# A helical minibinder against a Methanothrix Mut7-C domain

The target was a Mut7-C RNase domain-containing protein from Methanothrix, possibly just one domain of the full protein.

Target sequence: MKDRYLADLMLLRLARWLRMAGHDVSNPPEGSDDSGLLEVALKEGRTLLTRDRLLARRCGKAGASCILIRSSDLDEQLRELLAAGVTLEMNPERCTLCNGILRKVEASGAYGSPGPEDADSLWRCEVCGKIYWRGTHWQGIRERLAGGGA

The binder was a 91-residue helical miniprotein.

Starting sequence: NPEAEARSERLTEAEVDRIGQAAFNELKAAVAGMSVAEKFARLEEVTFLFQDDNIDALPGISPGMKETLKANGVRAMRAFIRNILIYADSQ

Backbone model:
């Protein structure tokens, strides 16, 4: 069974990085409070990612899956996830913006995108339409996911 | 900050909501005259600064409110962000 996550509002940047690693990470529903987050995590079978110790304890009492993220530093947060057994390898399956599924598309499309030079592979989010490609920034992302943020 | 985190745990939901709303009211006033594009850019900037716990750099928030946010921990900060996102969606 595939692990799925729900990100606390204090972890929206971490959520984007987890999506770069191919994880299904939903954003909180608009306007949800602590009880709403817990309810959604339970109903959808998602592991809640939070920096809120009170909320993490409530998850435990309710039998919900939860990972408490202690650091505000992204590289340390990624290391906390690695220690919790979350895989962090670059994997273009999820839109970093909306969590939609990425579909591979042909780079030779009729649009004059200023996209990647020499790139033969493009992905498009099936929900919001955002385009992704492999470029020089990709190596920096891969290194950071691997814990190389020294 | 263990002391701010401990205080955060003791806040009632009403206190959390009040702090989040008060901080948001300052930001709302600060962006009131901006174009839609400028508003969204500022709101995104504020949200980004919270991801790094960089409260001192927050634009449009008084020094006193910055101290209040820092003193009341993650729950107060999250309530502030929640108000920002609700407002952004309504625009």
């Amino acid at each position: 069974m595939k692990d799925r996550y729900l990100a606390d509002l204090m972890l929206l940047r971490l959520a984007r990085w987890l999506r770069m690693a191919g994880h299904d990470v939903s954003n909180p529903p608009e306007g949800s409070d602590d009880s709403g987050l817990l309810e959604v995590a339970l109903k959808e079978g998602r592991t809640l990612l939070t920096r809120d110790r009170l909320l993490a304890r409530r998850c435990g009492k309710a039998g919900a899956s939860c990972i408490l993220i202690r650091s505000s530093d992204l590289d340390e947060q990624l290391r906390e996830l690695l220690a919790a057994g979350v895989t962090l390898e670059m994997n273009p399956e999820r839109c970093t913006l909306c969590n939609g599924i990425l579909r591979k598309v042909e780079a030779s499309g009729a649009y004059g995108s200023p996209g990647p030079e020499d790139a033969d592979s493009l992905w498009r989010c099936e929900v919001c339409g955002k385009i992704y490609w492999r470029g020089t920034h990709w190596q920096g992302i891969r290194e950071r996911l691997a814990g190389g943020g020294a | 900050n263990p002391e701010a985190e401990a205080r955060s745990e003791r806040l009632t939901e009403a206190e959390v909501d009040r702090i989040g709303q008060a901080a948001f009211n300052e930001l709302k006033a600060a962006v009131a005259g901006m174009s839609v594009a400028e508003k969204f850019a500022r709101l995104e900037e504020v949200t980004f600064l919270f991801q790094d716990d960089n409260i001192d750099a927050l634009p449009g928030i008084s020094p006193g409110m910055k101290e209040t946010l820092k003193a009341n921990g993650v729950r107060a900060m999250r309530a502030f962000i929640r108000n920002i996102l609700i407002y952004a969606d309504s625009q």

The site was built from several target loops and the helices beside them. The stretch from L9 to R13 offered hydrophobic side chains and accessible backbone groups. D8, D34 and D52 formed an acidic cluster, a loop ran from E30 to D33, and R51, R53 and R57 supplied positive charge. The binder met this surface mainly with helices 3 and 5, while helix 1 reached target R53 and R57.

All structures and outcomes described here were predicted by a structural model, and none was verified by measurement.

## The L9–R13 backbone and the acidic cluster

With Q51→R + V74→F, the first design was predicted to rank below the starting sequence as a binder. Binder Q51 had hydrogen-bonded to the backbone of target L9, L11, L12 and R13, while V74, on helix 5, rested against target R51 and D52. The double mutant could not be placed reliably on the target. Both replacements were bulkier and may have crowded the interface, but their effects could not be separated. The starting sequence remained the running best.

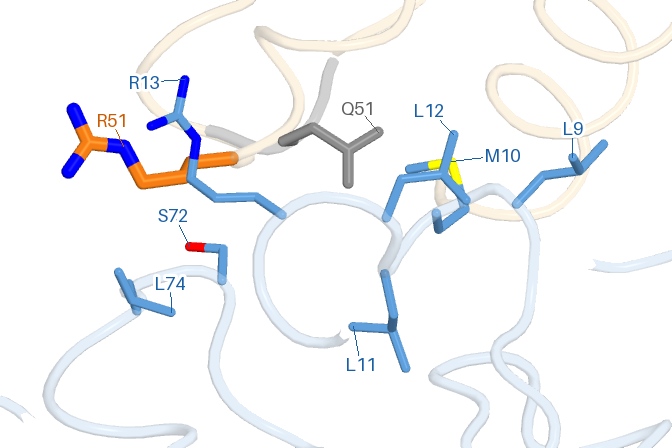
Q51→R beside target L9 to R13 and S72, with the old side chain in gray, the new one in orange and target residues in blue. Throughout, dashed lines are the polar contacts of just the one model drawn; only those that persist from model to model count as bonds in the text.

R75→Q seemed to diminish predicted affinity. From helix 5, the arginine had formed a salt bridge with target D34 and lain against target D52 and L54. Glutamine is shorter and neutral, so it plausibly offered this acidic surface less reach and less attraction. The model gave no dependable arrangement for the complex, which left that explanation untested.

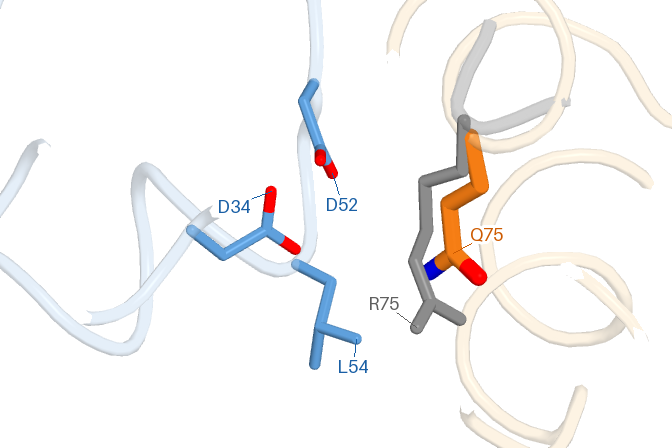
R75→Q, with the variant laid onto the earlier design's pose, near target D34, D52 and L54.

Engineered into the running best, the Q51→E mutation loosened modelled binding to the target, and again the binder's position was uncertain. Glutamate has nearly the shape of glutamine, but it replaces the amide NH2 with a charged oxygen and cannot donate hydrogen bonds to backbone carbonyls. Together with the arginine design, this suggested that the target's L9–R13 backbone suited a neutral group able to both donate and accept.

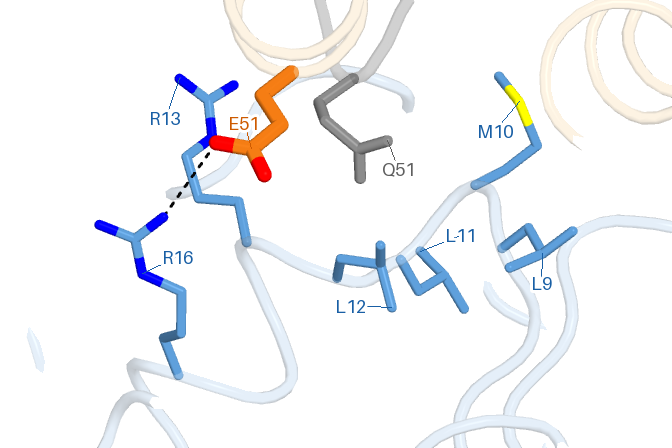
Q51→E with target L9 to R13 and R16.

For this binder, R78→K was predicted to help binding greatly. The arginine on helix 5 had reached into the acidic cluster, pairing with target D8, D34 and D52. Lysine kept those salt bridges and still lay against target D8 and M10. Its compact ammonium group may have fitted among the carboxylates more comfortably than the broad, flat guanidinium.

Elsewhere, binder E9 gained contact with target R53, and binder E13 was no longer close to the like charge of target D34. Binder R82 lost contact with target L9, and binder R75 lost its salt bridge to target D34, so that bridge was apparently dispensable here. The K78 design became the running best.

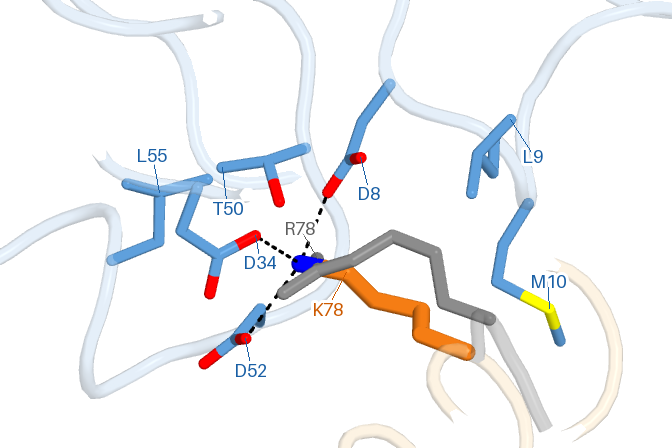
R78→K among target D8, L9, M10, D34 and D52.

## The target's arginines

With D52→Q, the binder was expected to rank below the running best. Binder D52, on helix 3, had made a salt bridge with target R13, whereas glutamine only grazed that residue. Neighbouring binder Q51 also lost its packing and backbone hydrogen bond with target R13. The cost could have come from the missing charge or from the disturbance next door, and this design did not distinguish them.

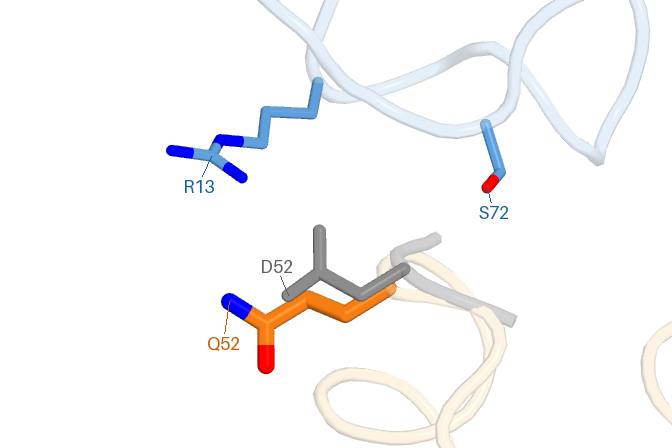
Binder D52→Q beside target R13 and S72.

E5→R appeared to diminish computed affinity sharply. Binder E5, on helix 1, had made only glancing contact with target R53. The longer arginine lay against R53 and brought positive charges together, while binder Q51 lost its backbone hydrogen bond with target R13. Repulsion was the likeliest cause: even a position that makes little contact can do harm when its charge matches that of the surface opposite.

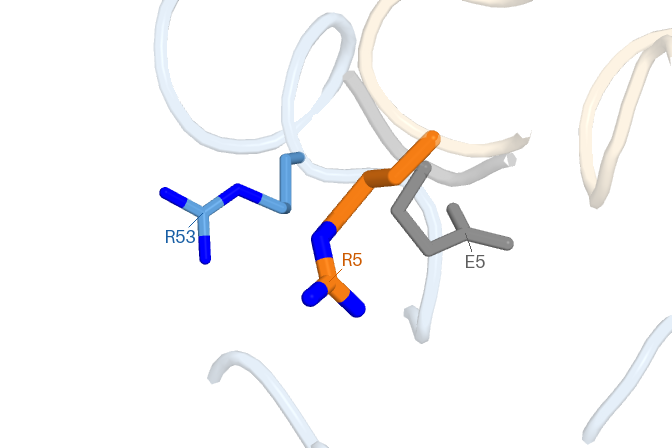
E5→R next to target R53.

Introduced into the running best, E9→F weakened predicted binding. Binder E9 had formed salt bridges with target R53 and R57. Phenylalanine lay against target R53, L54 and R57 but could not pair with their charged groups, and the salt bridge from binder D53 to target R51 also disappeared. Aromatic packing apparently did not repay the loss of charge pairing on this basic helix.

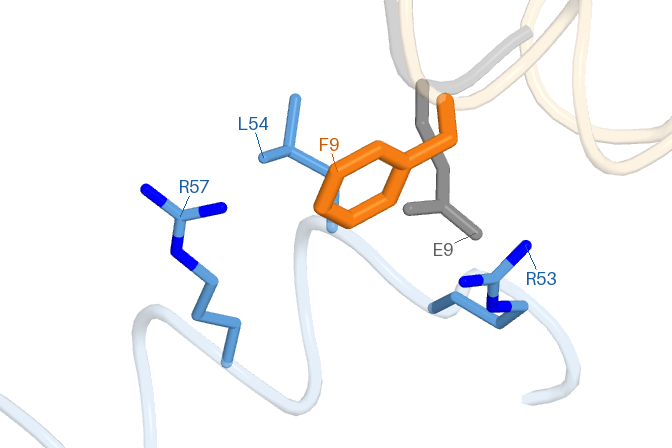
E9→F with target R53, L54 and R57.

## Around target M10 and R13

In the model, F50→L helped binding by a large margin. Binder F50, on helix 3, had rested on target M10, which the smaller leucine scarcely reached. Binder R82 regained contact with target L9, but binder Q51 lost backbone hydrogen bonds with target L9 and R13, along with its packing on R13. These contacts did not explain so large a gain, although removing the ring may have let the helices settle differently. L50 joined K78 in the running best.

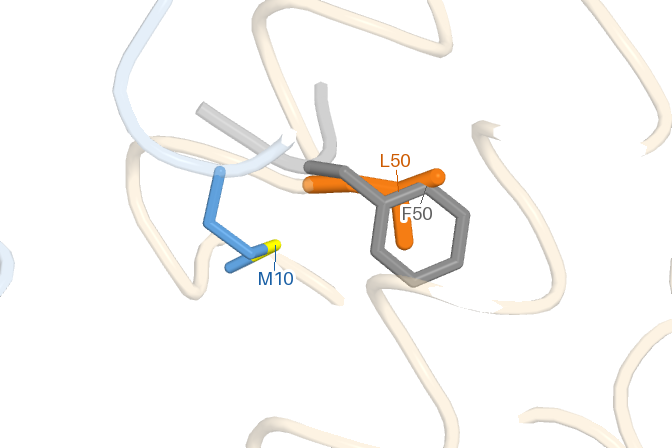
F50→L beside target M10.

With F48→D + M77→Q, the binder was predicted to rank above the running best. Binder F48 had leaned on target R13, and M77 on target M10, yet neither replacement held a consistent contact with the target. Binder D53 also lost its salt bridge to target R51 and its packing against target S72.

Here too the contacts gave no account of the improvement. An aspartate in the neighbourhood of target R13 might have offered longer-range attraction, but neither mutation was tested alone, so neither could take the credit. Both were carried forward with L50 and K78.

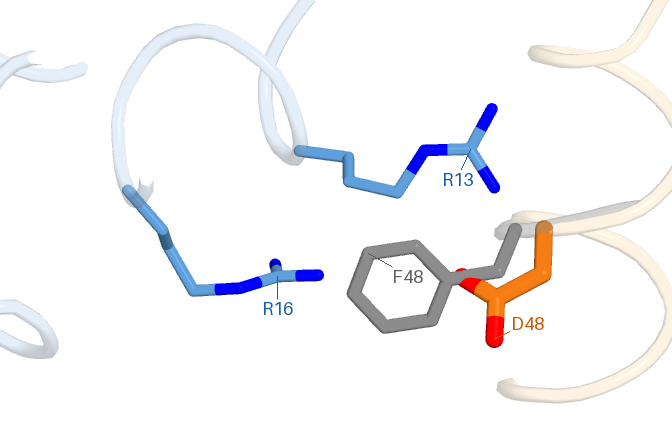
F48→D with target R13 and R16.

## The R53–R57 helix and the E30–D33 loop

E9→Y + V74→T seemed to reduce predicted affinity severely. Tyrosine lay against target R53 and L54 but gave up the glutamate's salt bridges to target R53 and R57. Threonine kept the valine's contact with target R51 and lost that with target D52. Further along helix 5, binder Q77 now touched target M10 while I81 left it, and binder R82 lost contacts with target G31 and S32. The result agreed with E9→F in favoring an acid at position 9, though the polar threonine may have shared the blame.

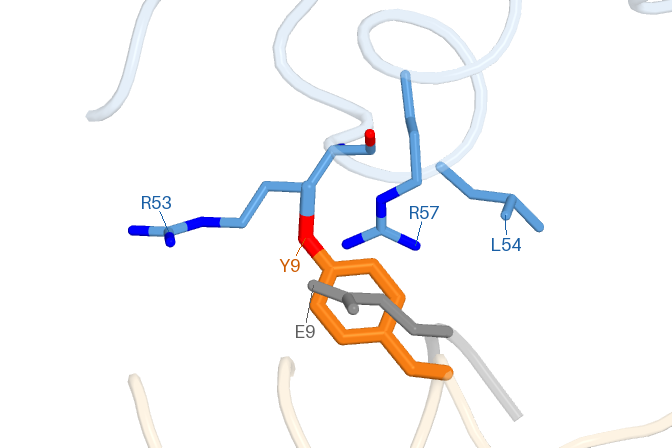
E9→Y with target R53, L54 and R57.

Built into the running best, the R82→H mutation loosened computed binding. Binder R82 had stretched across target L9, S32 and D33 and hydrogen-bonded to the backbone of target G31 and S32. Histidine touched target L9 and G31 without making those bonds. Binder I81 also lost target L9 and M10, and binder I86 lost target G31, although Q77 picked up M10. The short ring probably could not reach the loop backbone as arginine had.

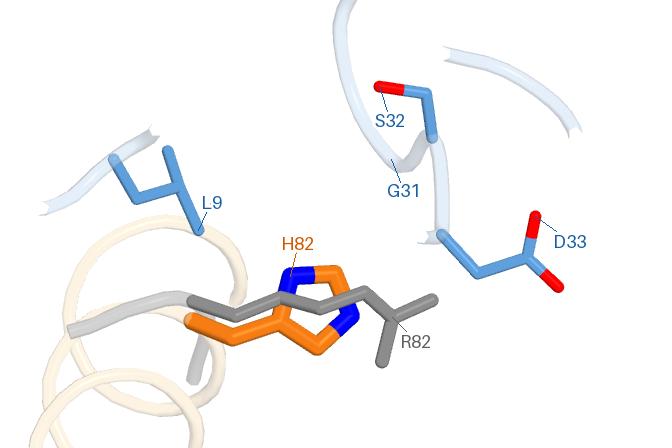
R82→H beside target L9, G31, S32 and D33.

## The rim and the backbone contacts

For this binder, D52→M was about neutral for predicted binding. The aspartate had made a salt bridge with target R13 and a backbone hydrogen bond with target S72, whereas methionine simply lay against R13. Binder Q51 gained packing on target R13, Q77 touched target M10, and E13 was no longer near target D34.

The salt bridge was therefore not essential in this background. Methionine may have compensated by packing along the arginine, which glutamine had hardly done in the earlier design. The running best kept D52.

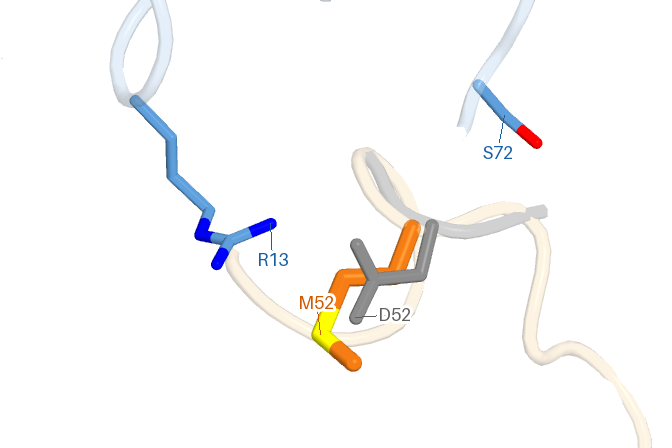
Binder D52→M with target R13 and S72.

With R82→Q, the binder was expected to fall far below the running best. Glutamine retained contact with target L9 and a hydrogen bond to the backbone of target S32, but lost the bond to G31 and the packing on S32 and D33. The binder shifted on the target, its K78 losing packing against target D8 and its I81 against target M10. As with histidine, a shorter side chain at position 82 seemed to unsettle other parts of helix 5.

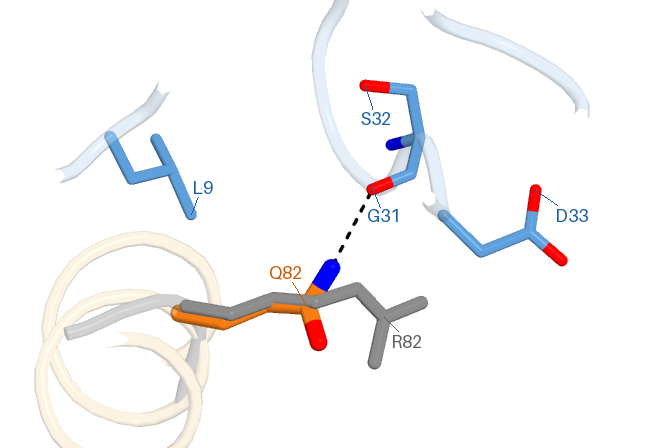
R82→Q near target L9 and G31 to D33.

D89→R appeared to leave modelled affinity intact. Binder D89, near the end of helix 5, had sat against the like charge of target E30. Arginine kept the contact and turned it into a salt bridge, yet the design ranked about the same, and D89 stayed. A charge pair at the edge of an interface is often screened by water, which may be why this one mattered so little.

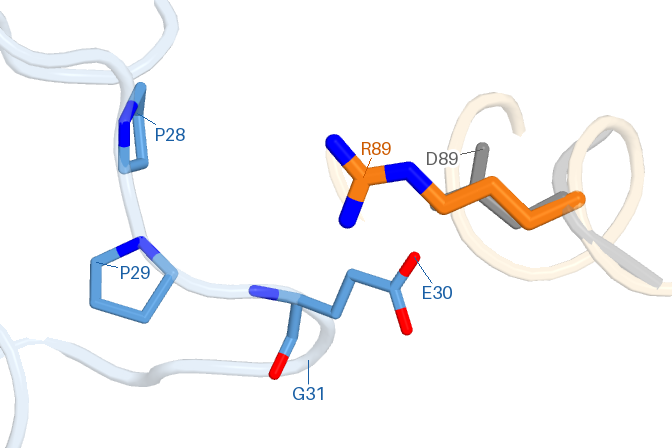
D89→R beside target P28, P29, E30 and G31.

Placed in the running best, the R82→F mutation greatly loosened predicted binding. No trustworthy complex emerged, so the new contacts could not be read. Phenylalanine has no side-chain donor to replace the arginine's hydrogen bonds to target G31 and S32. Taken with histidine and glutamine, it suggested that this loop favored arginine's combination of length, positive charge and hydrogen-bond donors.

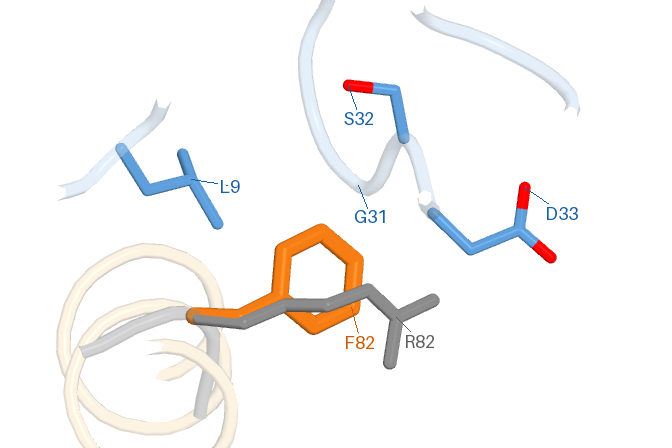
R82→F, with the variant laid onto the earlier design's pose, near target L9, G31, S32 and D33.

For this binder, Q51→I was predicted to hinder binding badly. In the running best, Q51 lay against target M10 and L12 and hydrogen-bonded to the backbone of L12 and R13. Isoleucine kept only the packing on L12. Binder E9 lost its packing on target R53, and R82 its bond to target G31; new contacts, including a salt bridge from binder R82 to target D34, did not compensate. A branched hydrocarbon cannot satisfy backbone polar groups, which again pointed to the value of the amide.

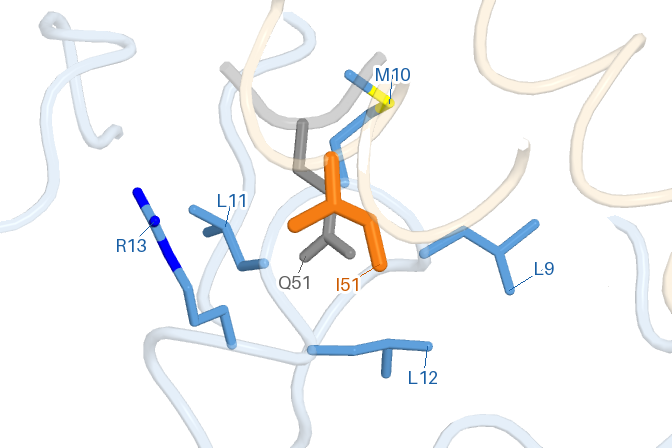
Q51→I with target L9, M10, L11, L12 and R13.

## The interface as a whole

The best design overall carried F48→D + F50→L + M77→Q + R78→K. It was predicted to bind far better than the starting sequence, and its interface was modelled with confidence.

Final sequence: NPEAEARSERLTEAEVDRIGQAAFNELKAAVAGMSVAEKFARLEEVTDLLQDDNIDALPGISPGMKETLKANGVRAQKAFIRNILIYADSQ

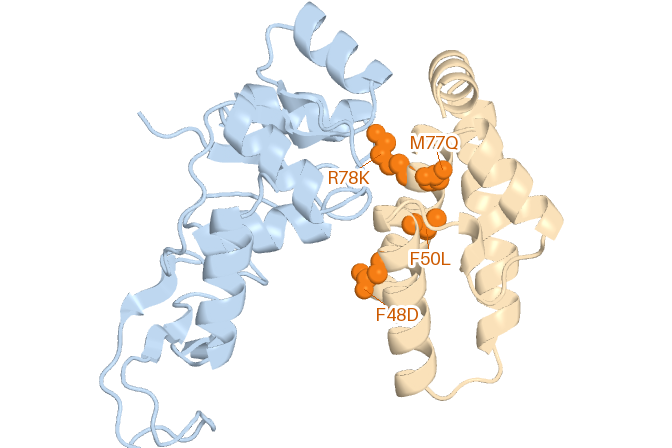
The whole final complex, with the target in pale blue, the binder in pale orange and the side chains that differ from the start as orange spheres.

The predictions favored a binder anchored by lysine at position 78, in the cluster of target D8, D34 and D52, and by side chains that bond to target backbone: glutamine at 51 for L12 and R13, and arginine at 82 for G31 and S32. They also favored glutamate at 9, opposite target R53 and R57, and arginine over glutamine at 75. Binder V74, I81 and I86 supplied packing, though none was tested alone. Leucine was preferred to phenylalanine at 50, and the polar pair D48 and Q77 to the original hydrophobic pair. Binder positions 52 and 89 allowed some freedom, accepting methionine and arginine respectively.

The changes to avoid, on these predictions, were a positive charge at 5 facing target R53, an aromatic ring in place of the acid at 9, glutamine at 52, and replacements at 51 or 82 that give up hydrogen bonds to the target's backbone.